# Fitting a nanobody to the loops and strands of a DUF1579 protein

The surface covered by this nanobody, on a DUF1579 domain-containing protein from Actinomycetota, was a patch of strands bordered by loops. It offered a mix of aromatic rings, charged side chains and exposed backbone.

Target sequence: MIRVRRPAALKRLEAFIGEWTLEATFSGAEPGRAVFEWMIDGQYLLERSTLPGAPTSVAIVSVDPSGKSYTEHYFDSRGVARVYRMTFANGDWTLLRDSPDFTPLDFWQRYRGRFSRDGKVINGAWETSADGSRWEHDFNLTYTKLDRP

Starting nanobody: QVQLVETGGGLVQTGGSLRLSCKASGRTFIIFAVGWFRQAPGKERDFVAKIRRKSGSTTYADSVKGRFTISRDNASNMVYLLMNNLKPEDTAVYYCAAAPSSWWADFEGVDYNYWGQGTQVTVSS

The two are predicted to dock like this:
């Protein structure tokens, strides 16, 4: 029997696990939903999301070889695929797309979110930049955890 | 909820000029990008030009580069398409469209959620 090793960086992603409502600046009265769950024997974090007015999406998070950062692979109902560099430490969650990937855009994208002290809310926003030096607000995106464990 | 209304279409001779206007109303603060598209009879809708609301960055289809200029006035919620040196093949219904965030960026630029009703441009020989 092969023993499966789960590094500490992967265990820290437990903070995401569960079901959340999503609210974006552009959304109407109806919130979206995101579900985070473990996949492949707890080795990857899967996010499945819907948000009114936006493409339905999934994302898969893996721990980078360093054990200190993550990579997020994003896919949506348009057939778009993107790769984000991810950090998560001390309640701060950042996604950064600053290089070509499967969706060649001529601008950079960044999410910066902060977990509330009780872990039930992630307050964050997406931003864009033409060159990585000046960042402009795009839209807010807030996750609010449903129910209790 | 963003509403878009195009104006400025009409009949013009080859080599002439027109300026189209797109007025946005409603929750215009959510707009990330506005684009112009056109559809000739019997053809698919084609991209013409787009502009990013905040940065002002512009992109043009190859067929219109050097002839068309897209611009915006955020204070009035207007986007313009100045069309110079018009050719008969520019004849089409022109639509403006808006996308509410960079989330709508895709392989082919920007995917748009809100559309105007269109304005006819006819270029005579």
């Amino acid at each position: 029997m092969i023993r499966v090793r789960r590094p500490a960086a992967l265990k820290r992603l437990e903070a995401f696990i569960g079901e959340w409502t999503l609210e974006a600046t552009f959304s109407g009265a109806e919130p979206g939903r995101a579900v985070f769950e473990w996949m492949i024997d707890g080795q990857y974090l899967l996010e499945r999301s819907t948000l009114p007015g936006a493409p339905t999406s999934v994302a898969i998070v893996s721990v980078d070889p360093s054990g200190k950062s993550y990579t997020e692979h994003y896919f949506d109902s348009r057939g778009v695929a993107r790769v984000y560099r991810m950090t998560f430490a001390n309640g701060d969650w950042t996604l950064l797309r600053d290089s070509p990937d499967f969706t060649p855009l001529d601008f950079w994208q960044r999410y910066r979110g902060r977990f509330s002290r009780d872990g039930k809310v992630i307050n964050g926003a997406w931003e864009t930049s033409a060159d990585g030096s000046r960042w402009e607000h795009d839209f807010n995106l807030t996750y609010t955890k449903l129910d209790r464990p | 909820q963003v509403q878009l209304v195009e104006t400025g279409g009409g009949l013009v001779q080859t080599g002439g000029s027109l300026r189209l206007s797109c007025k946005a109303s409603g929750r215009t603060f959510i707009i990330f990008a506005v684009g112009w598209f056109r559809q000739a009879p019997g053809k698919e809708r084609d991209f013409v030009a787009k502009i990013r609301r905040k940065s002002g960055s512009t992109t043009y289809a190859d067929s219109v580069k050097g002839r068309f200029t897209i611009s915006r006035d955020n204070a009035s919620n207007m986007v313009y398409l100045l069309m110079n040196n018009l050719k008969p093949e520019d004849t089409a219904v022109y639509y403006c469209a808006a996308a509410p965030s960079s989330w709508w960026a895709d392989f082919e630029g920007v995917d748009y959620n809100y559309w105007g009703q269109g304005t006819q441009v006819t270029v005579s020989s």

Every structure and binding outcome here was computed, with no measured affinity behind it. Residues are numbered sequentially along each chain, not by an antibody scheme. Each variant was made from the best design so far, called the baseline, and compared with it.

## The middle of CDR3

The first variant, S102N+A105I, changed the nanobody's third binding loop, CDR3. S102 had rested against target F107 and hydrogen-bonded to target Q109 and D138, while A105 only grazed target F107. The variant was predicted to bind far less tightly than the baseline. No reliable bound arrangement emerged, so there were no new contacts to inspect, though either larger side chain may have crowded the loop.

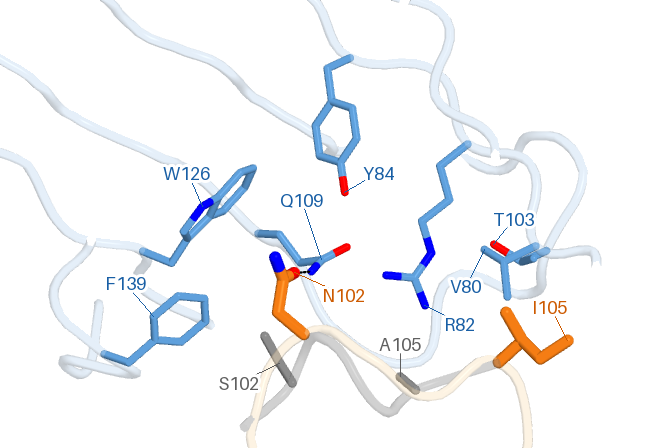
S102N+A105I near target R82, Q109, W126 and F139, with old side chains in gray, new ones in orange and target residues in blue. Throughout, dashed lines are the polar contacts of just the one model drawn; some don't hold up in repeat predictions, and the text doesn't count them.

S102I+W104S replaced the same serine along with W104, which had lain against target F26, G53 and A54. This variant was expected to bind much less avidly than the baseline, and it could not be placed with confidence either. Isoleucine lacks serine's hydroxyl, and serine offers little of tryptophan's packing surface, so both substitutions were plausible causes.

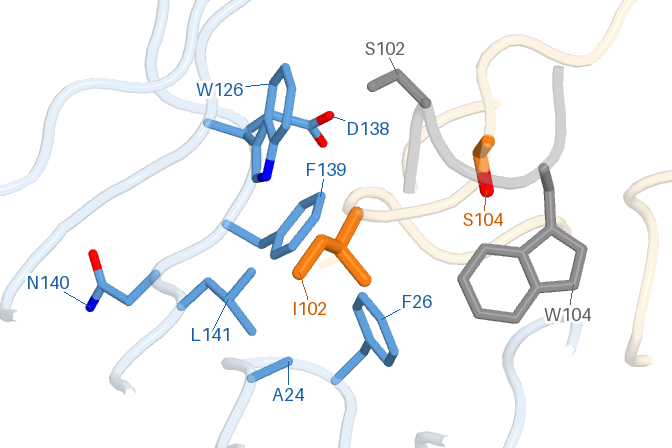
S102I+W104S laid onto the baseline's pose, near target F26, W126, D138 and F139.

S101N+W104Y exchanged that tryptophan for a smaller aromatic and changed S101, which had sat against target F26 and F139. With these substitutions, the binder was expected to grip more tightly, and it became the baseline. N101 kept both aromatic neighbours and added a hydrogen bond to the backbone of target G53, while Y104 lay along target G53, A54 and P55. Binder R27 gained a bond to the backbone of target S27, although the bonds from binder S102 to target Q109 and binder N113 to target G53 disappeared. The longer reach of asparagine may have helped secure the target loop, but the tyrosine could also have contributed.

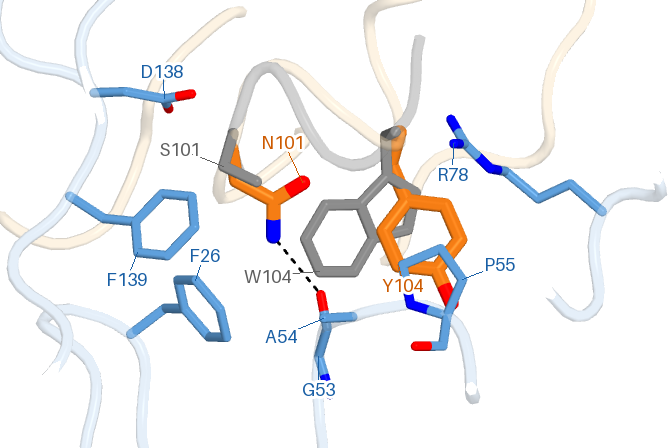
S101N+W104Y beside target F26, G53, A54, P55 and F139.

## The flanks of CDR3 and the neighbouring loops

P100I+F107Y altered binder P100, which had touched target F26, and binder F107, which had no lasting contact. The variant was predicted to bind more tightly than the baseline and was carried forward. I100 reached both F26 and G53 on the target, and Y107 lay against target D106 and formed a backbone hydrogen bond with it. Binder S102 regained its bond to target Q109, and the binder's own D106 met target F107. Added contact on both flanks of the loop probably explained the gain.

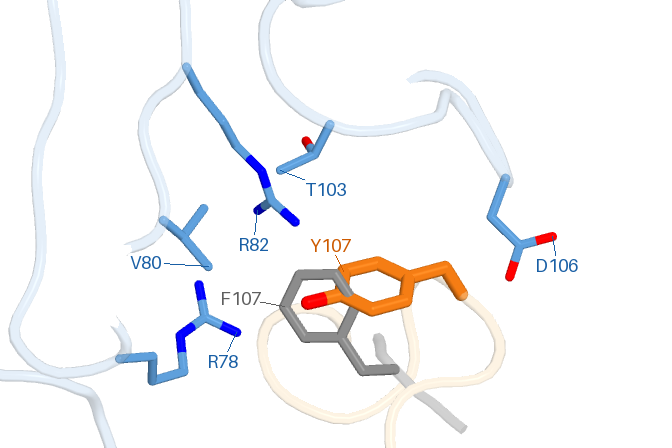
Binder F107Y near target R78, R82 and D106.

S55K+S102D put charges in place of two serines. In CDR2, S55 had hydrogen-bonded to target E136, while S102 had bonded to target Q109 and D138. The variant was expected to bind far less avidly than the baseline, and no trustworthy complex was obtained. Repulsion between the new aspartate and target D138 was a reasonable suspect, though the lysine's effect could not be separated.

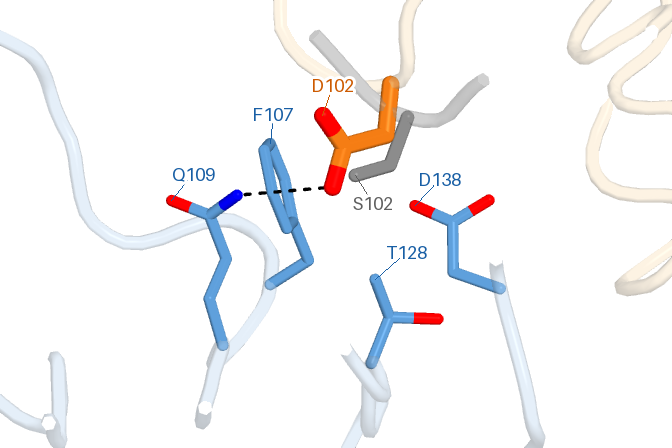
S102D among target F107, Q109, T128 and D138.

I100H+S102M changed the isoleucine lying on target F26 and G53, together with the serine bonded to target Q109 and D138. Once both were made, the modelled grip was far looser than the baseline's, with no dependable placement. Methionine may have been too long for the serine's site, and histidine may have been a poor match for a nonpolar contact.

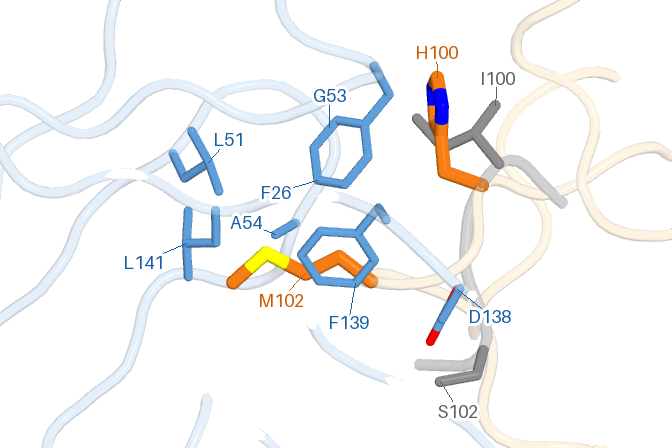
I100H+S102M superimposed on the baseline's pose, near target F26, G53, D138 and F139.

F29D+I100P replaced a CDR1 phenylalanine that only brushed target T25, and restored proline where I100 had spanned target F26 and G53. The variant was predicted to bind less tightly than the baseline. D29 made no consistent contact, and P100 reached only F26. Losing the contact with G53 could account for this, although F29 might also have supported the shape of its own loop.

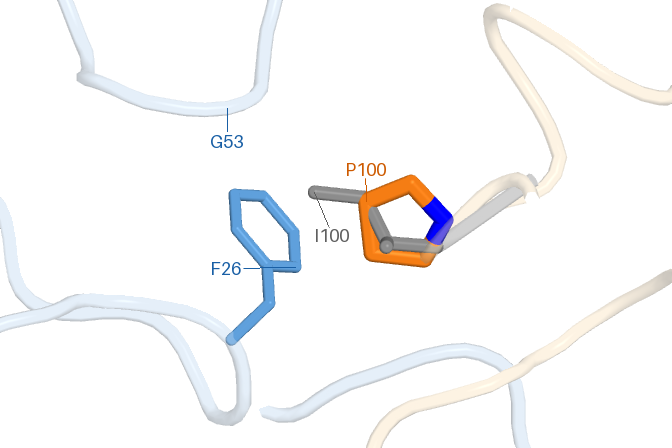
I100P beside target F26 and G53.

I100P+W103P paired the same reversion with a change at W103, which had nestled against target P55, W126 and F139 and made a backbone hydrogen bond with target R78. This variant was expected to bind much less avidly than the baseline, and its position on the target was unresolved. The pair removed a broad aromatic surface and added two backbone constraints, which probably disturbed both packing and loop shape.

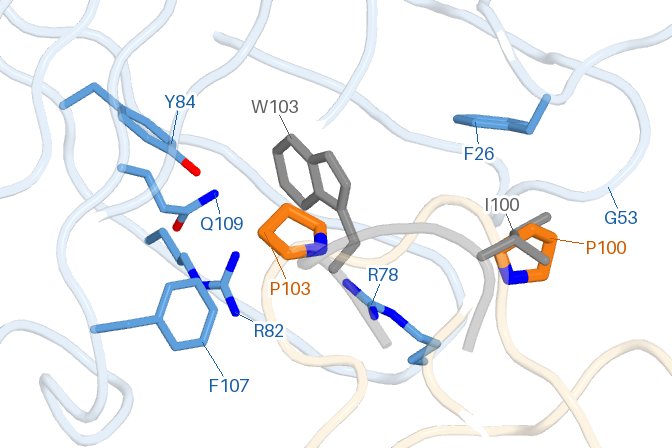
I100P+W103P near target F26, G53, R78 and R82.

I30L+S102T made two conservative changes. I30 had leaned on target F26, and S102 had contacted target F107, Q109 and D138. With the pair in place, the binder was expected to grip more loosely than the baseline. L30 touched target T25 and F26, and T102 kept the serine's hydrogen bonds while also pressing on target T128 and D138. Elsewhere, binder W103 traded target W126 for A54, binder R27 lost its bond to target S27, and binder D106 left target F107. Even one extra methyl group at position 102 may have nudged the interface, though the leucine could have done so too.

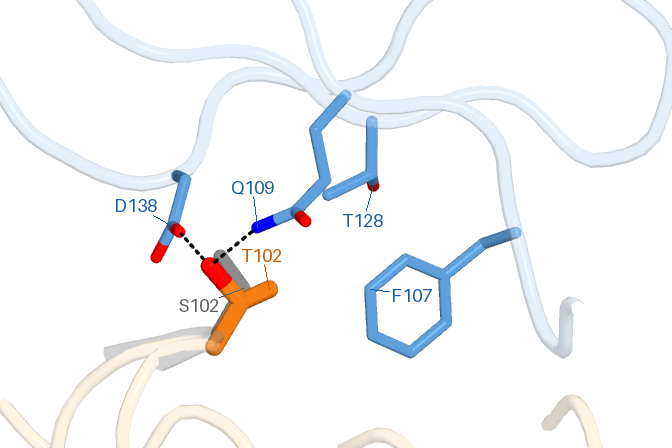
S102T among target F107, Q109, T128 and D138.

I100P+N101S restored two starting residues. I100 had touched target F26 and G53, and N101 had sat against target F26 and F139 while bonding to the G53 backbone. The variant was predicted to bind far less tightly than the baseline. Both positions kept their aromatic contacts but let go of G53, although binder Y104 picked up a bond to it. Salt bridges from binder K50 to target D106 and from binder D106 to target R82 vanished, as did the backbone bond between binder Y107 and target D106. This suggested that I100 and N101 together helped position the wider interface.

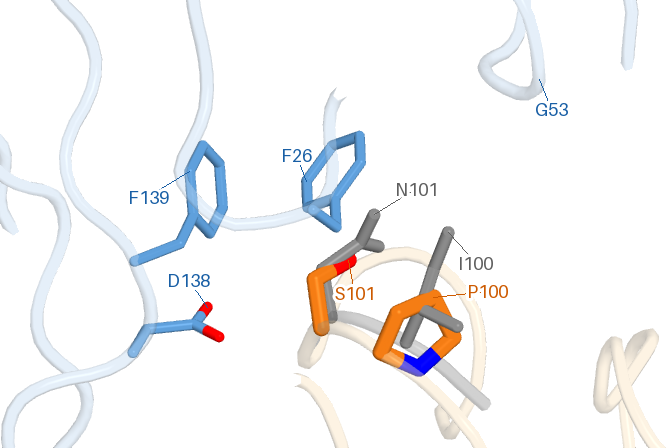
I100P+N101S beside target F26, G53, D138 and F139.

## Along the target's G53 and R78 loops

In Y104L+D106G, the outgoing tyrosine had rested on target A54 and P55, while binder D106 had formed a salt bridge with target R82 and touched target F107. The variant was predicted to bind more avidly, and it became the baseline. L104 settled against target P55 and R78, and G106 made no lasting contact. Binder F32 gained contacts with target F107 and T128, and binder K54 with target E136, while binder S55 and Y107 each gave up an earlier hydrogen bond. A compact leucine and a flexible glycine may have let the nanobody seat itself better, outweighing the lost salt bridge.

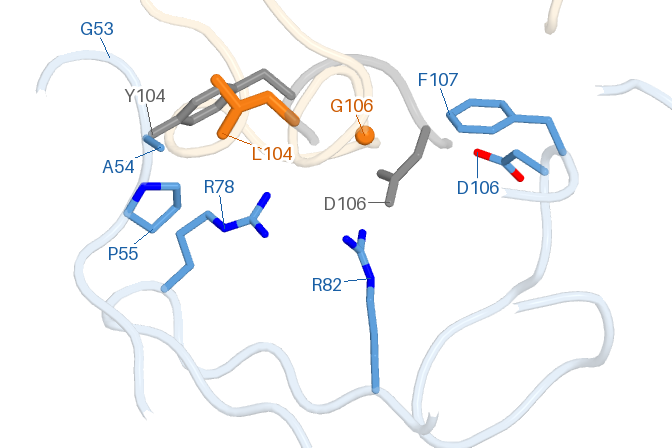
Binder Y104L+D106G near target P55, R78, R82 and F107.

N101R+N113M replaced two asparagines that both hydrogen-bonded to the backbone of target G53 in this baseline, with N101 also touching target F26 and F139. Once they were changed, the computed grip was far looser, and no convincing bound structure remained. Methionine cannot stand in for an amide's hydrogen bond, and arginine may have been too large for the space beside the rings.

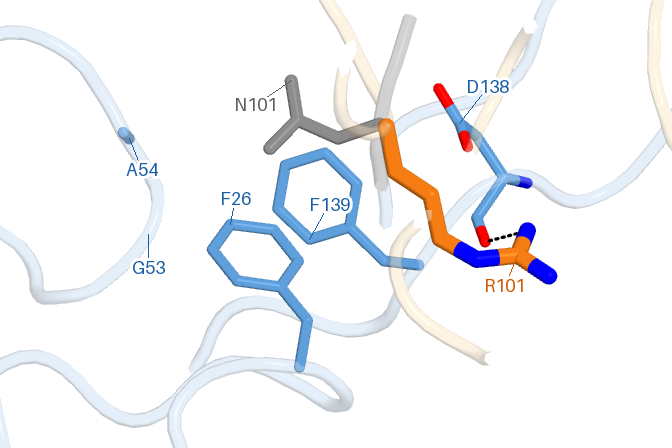
N101R near target F26, G53, D138 and F139.

N101S+Y107R shortened the same asparagine at 101 and replaced the tyrosine that lay against target D106 and hydrogen-bonded to it. The variant was predicted to bind much less tightly than the baseline. S101 kept its aromatic neighbours but bonded to target D138 instead of G53. R107 went to target G79 rather than pairing with the acidic D106. Binder K54 and W103 gained contacts, but binder F32 lost target F107 and T128, and binder K50 lost its salt bridge. The new contacts apparently did not make up for those surrendered around the target's G53 and D106.

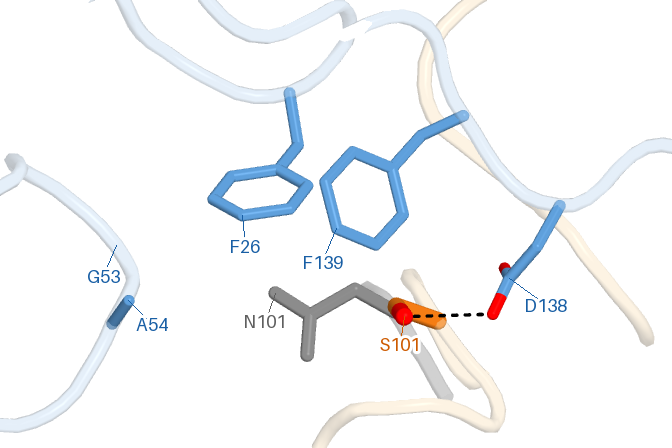
N101S near target F26, G53, D138 and F139.

## CDR1, CDR2 and the target's strands

I30Y+Y107S enlarged the CDR1 residue resting on target F26 and shrank the CDR3 residue that held target D106. This variant was expected to bind far less avidly than the baseline. Y30 met target T25 instead of F26, S107 scarcely reached target D106, and binder K54 no longer lay against target E136. Weakened packing at two separate sites was the probable cause.

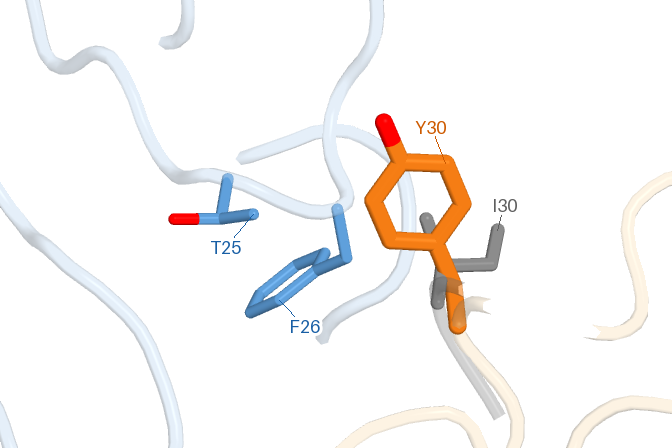
I30Y beside target T25 and F26.

K50S+S55H changed CDR2, where K50 had formed a salt bridge with target D106 and S55 a backbone hydrogen bond with target E136. With both substitutions, the binder was expected to grip far more loosely than the baseline. H55 touched and bonded to E136, but S50 had no stable partner. CDR1 gained contacts with target T25, while binder F32, W103 and L104 lost target F107, L141 and R78, respectively. Without the salt bridge, or with the bulkier histidine, the nanobody may have shifted on the surface.

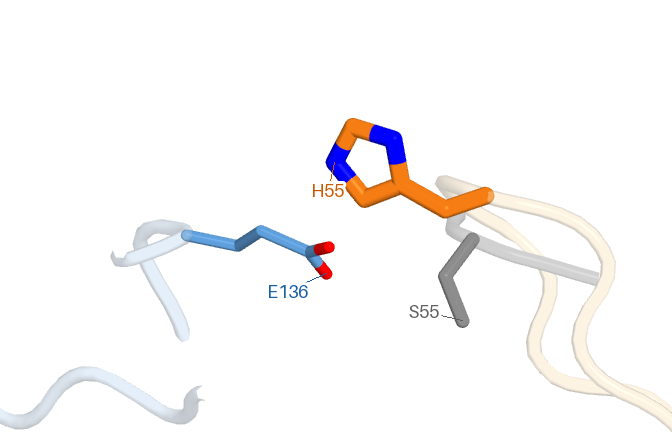
S55H beside target E136.

S55K+W103E replaced the serine next to target E136 and the tryptophan that by now touched target L51, A54, W126, F139 and L141, with backbone hydrogen bonds to target R78 and R82. The variant was predicted to bind far less tightly than the baseline and could not be positioned reliably. A charged glutamate was probably ill suited to such a hydrophobic site, although the lysine may have shared the blame.

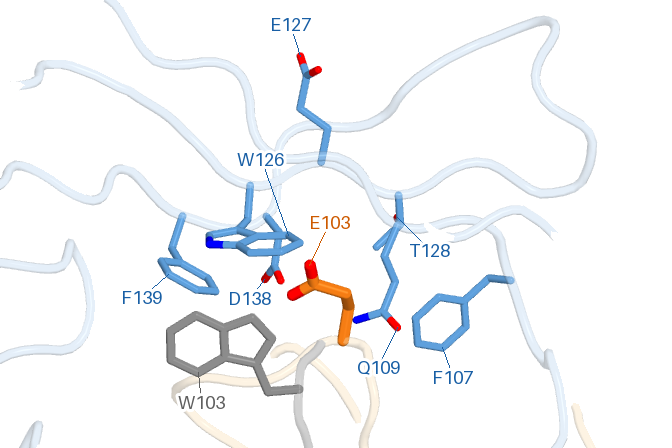
W103E laid onto the baseline's pose, near target F107, W126, D138 and F139.

## The whole interface

The best design overall was the one produced by Y104L+D106G, which carried P100I+S101N+W104L+D106G+F107Y relative to the start. It was predicted to bind far more tightly than the starting nanobody, with moderate confidence in the modelled interface.

Final nanobody: QVQLVETGGGLVQTGGSLRLSCKASGRTFIIFAVGWFRQAPGKERDFVAKIRRKSGSTTYADSVKGRFTISRDNASNMVYLLMNNLKPEDTAVYYCAAAINSWLAGYEGVDYNYWGQGTQVTVSS

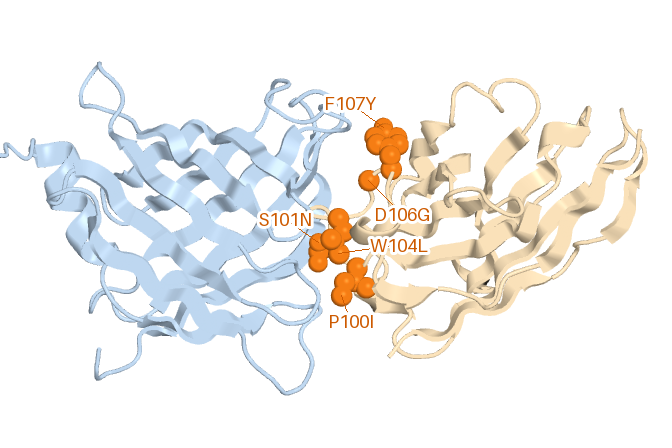
The whole final complex, with the target in pale blue, the binder in pale orange and side chains that differ from the start as orange spheres.

Because substitutions always came in pairs, the preference at any single position remained an inference. In the core of CDR3, the predictions favored a nonpolar isoleucine at 100 against target F26 and G53, an asparagine at 101 to reach the G53 backbone, a small serine at 102 to bond with target Q109 and D138, and a tryptophan at 103 to cover the hydrophobic patch around target W126 and F139. Further along, they favored leucine at 104 together with glycine at 106, and tyrosine at 107 against target D106. Around that core, the favored design kept binder I30 on target F26, binder F32 on target F107 and T128, the amide of binder N113 at target G53, and the positive charges of binder K50 and R52 opposite target D106 and E136.

The predictions disfavored every variant that enlarged binder S102, with the threonine variant suffering least. They also went against variants that put proline or glutamate at 103, proline or histidine at 100, or serine or arginine at 101, and those that removed binder K50 or Y107 from target D106. Overall, they favored a binder that packed against the target's aromatic rings, held the G53 backbone, met the acidic residues with complementary partners and kept position 102 small and polar.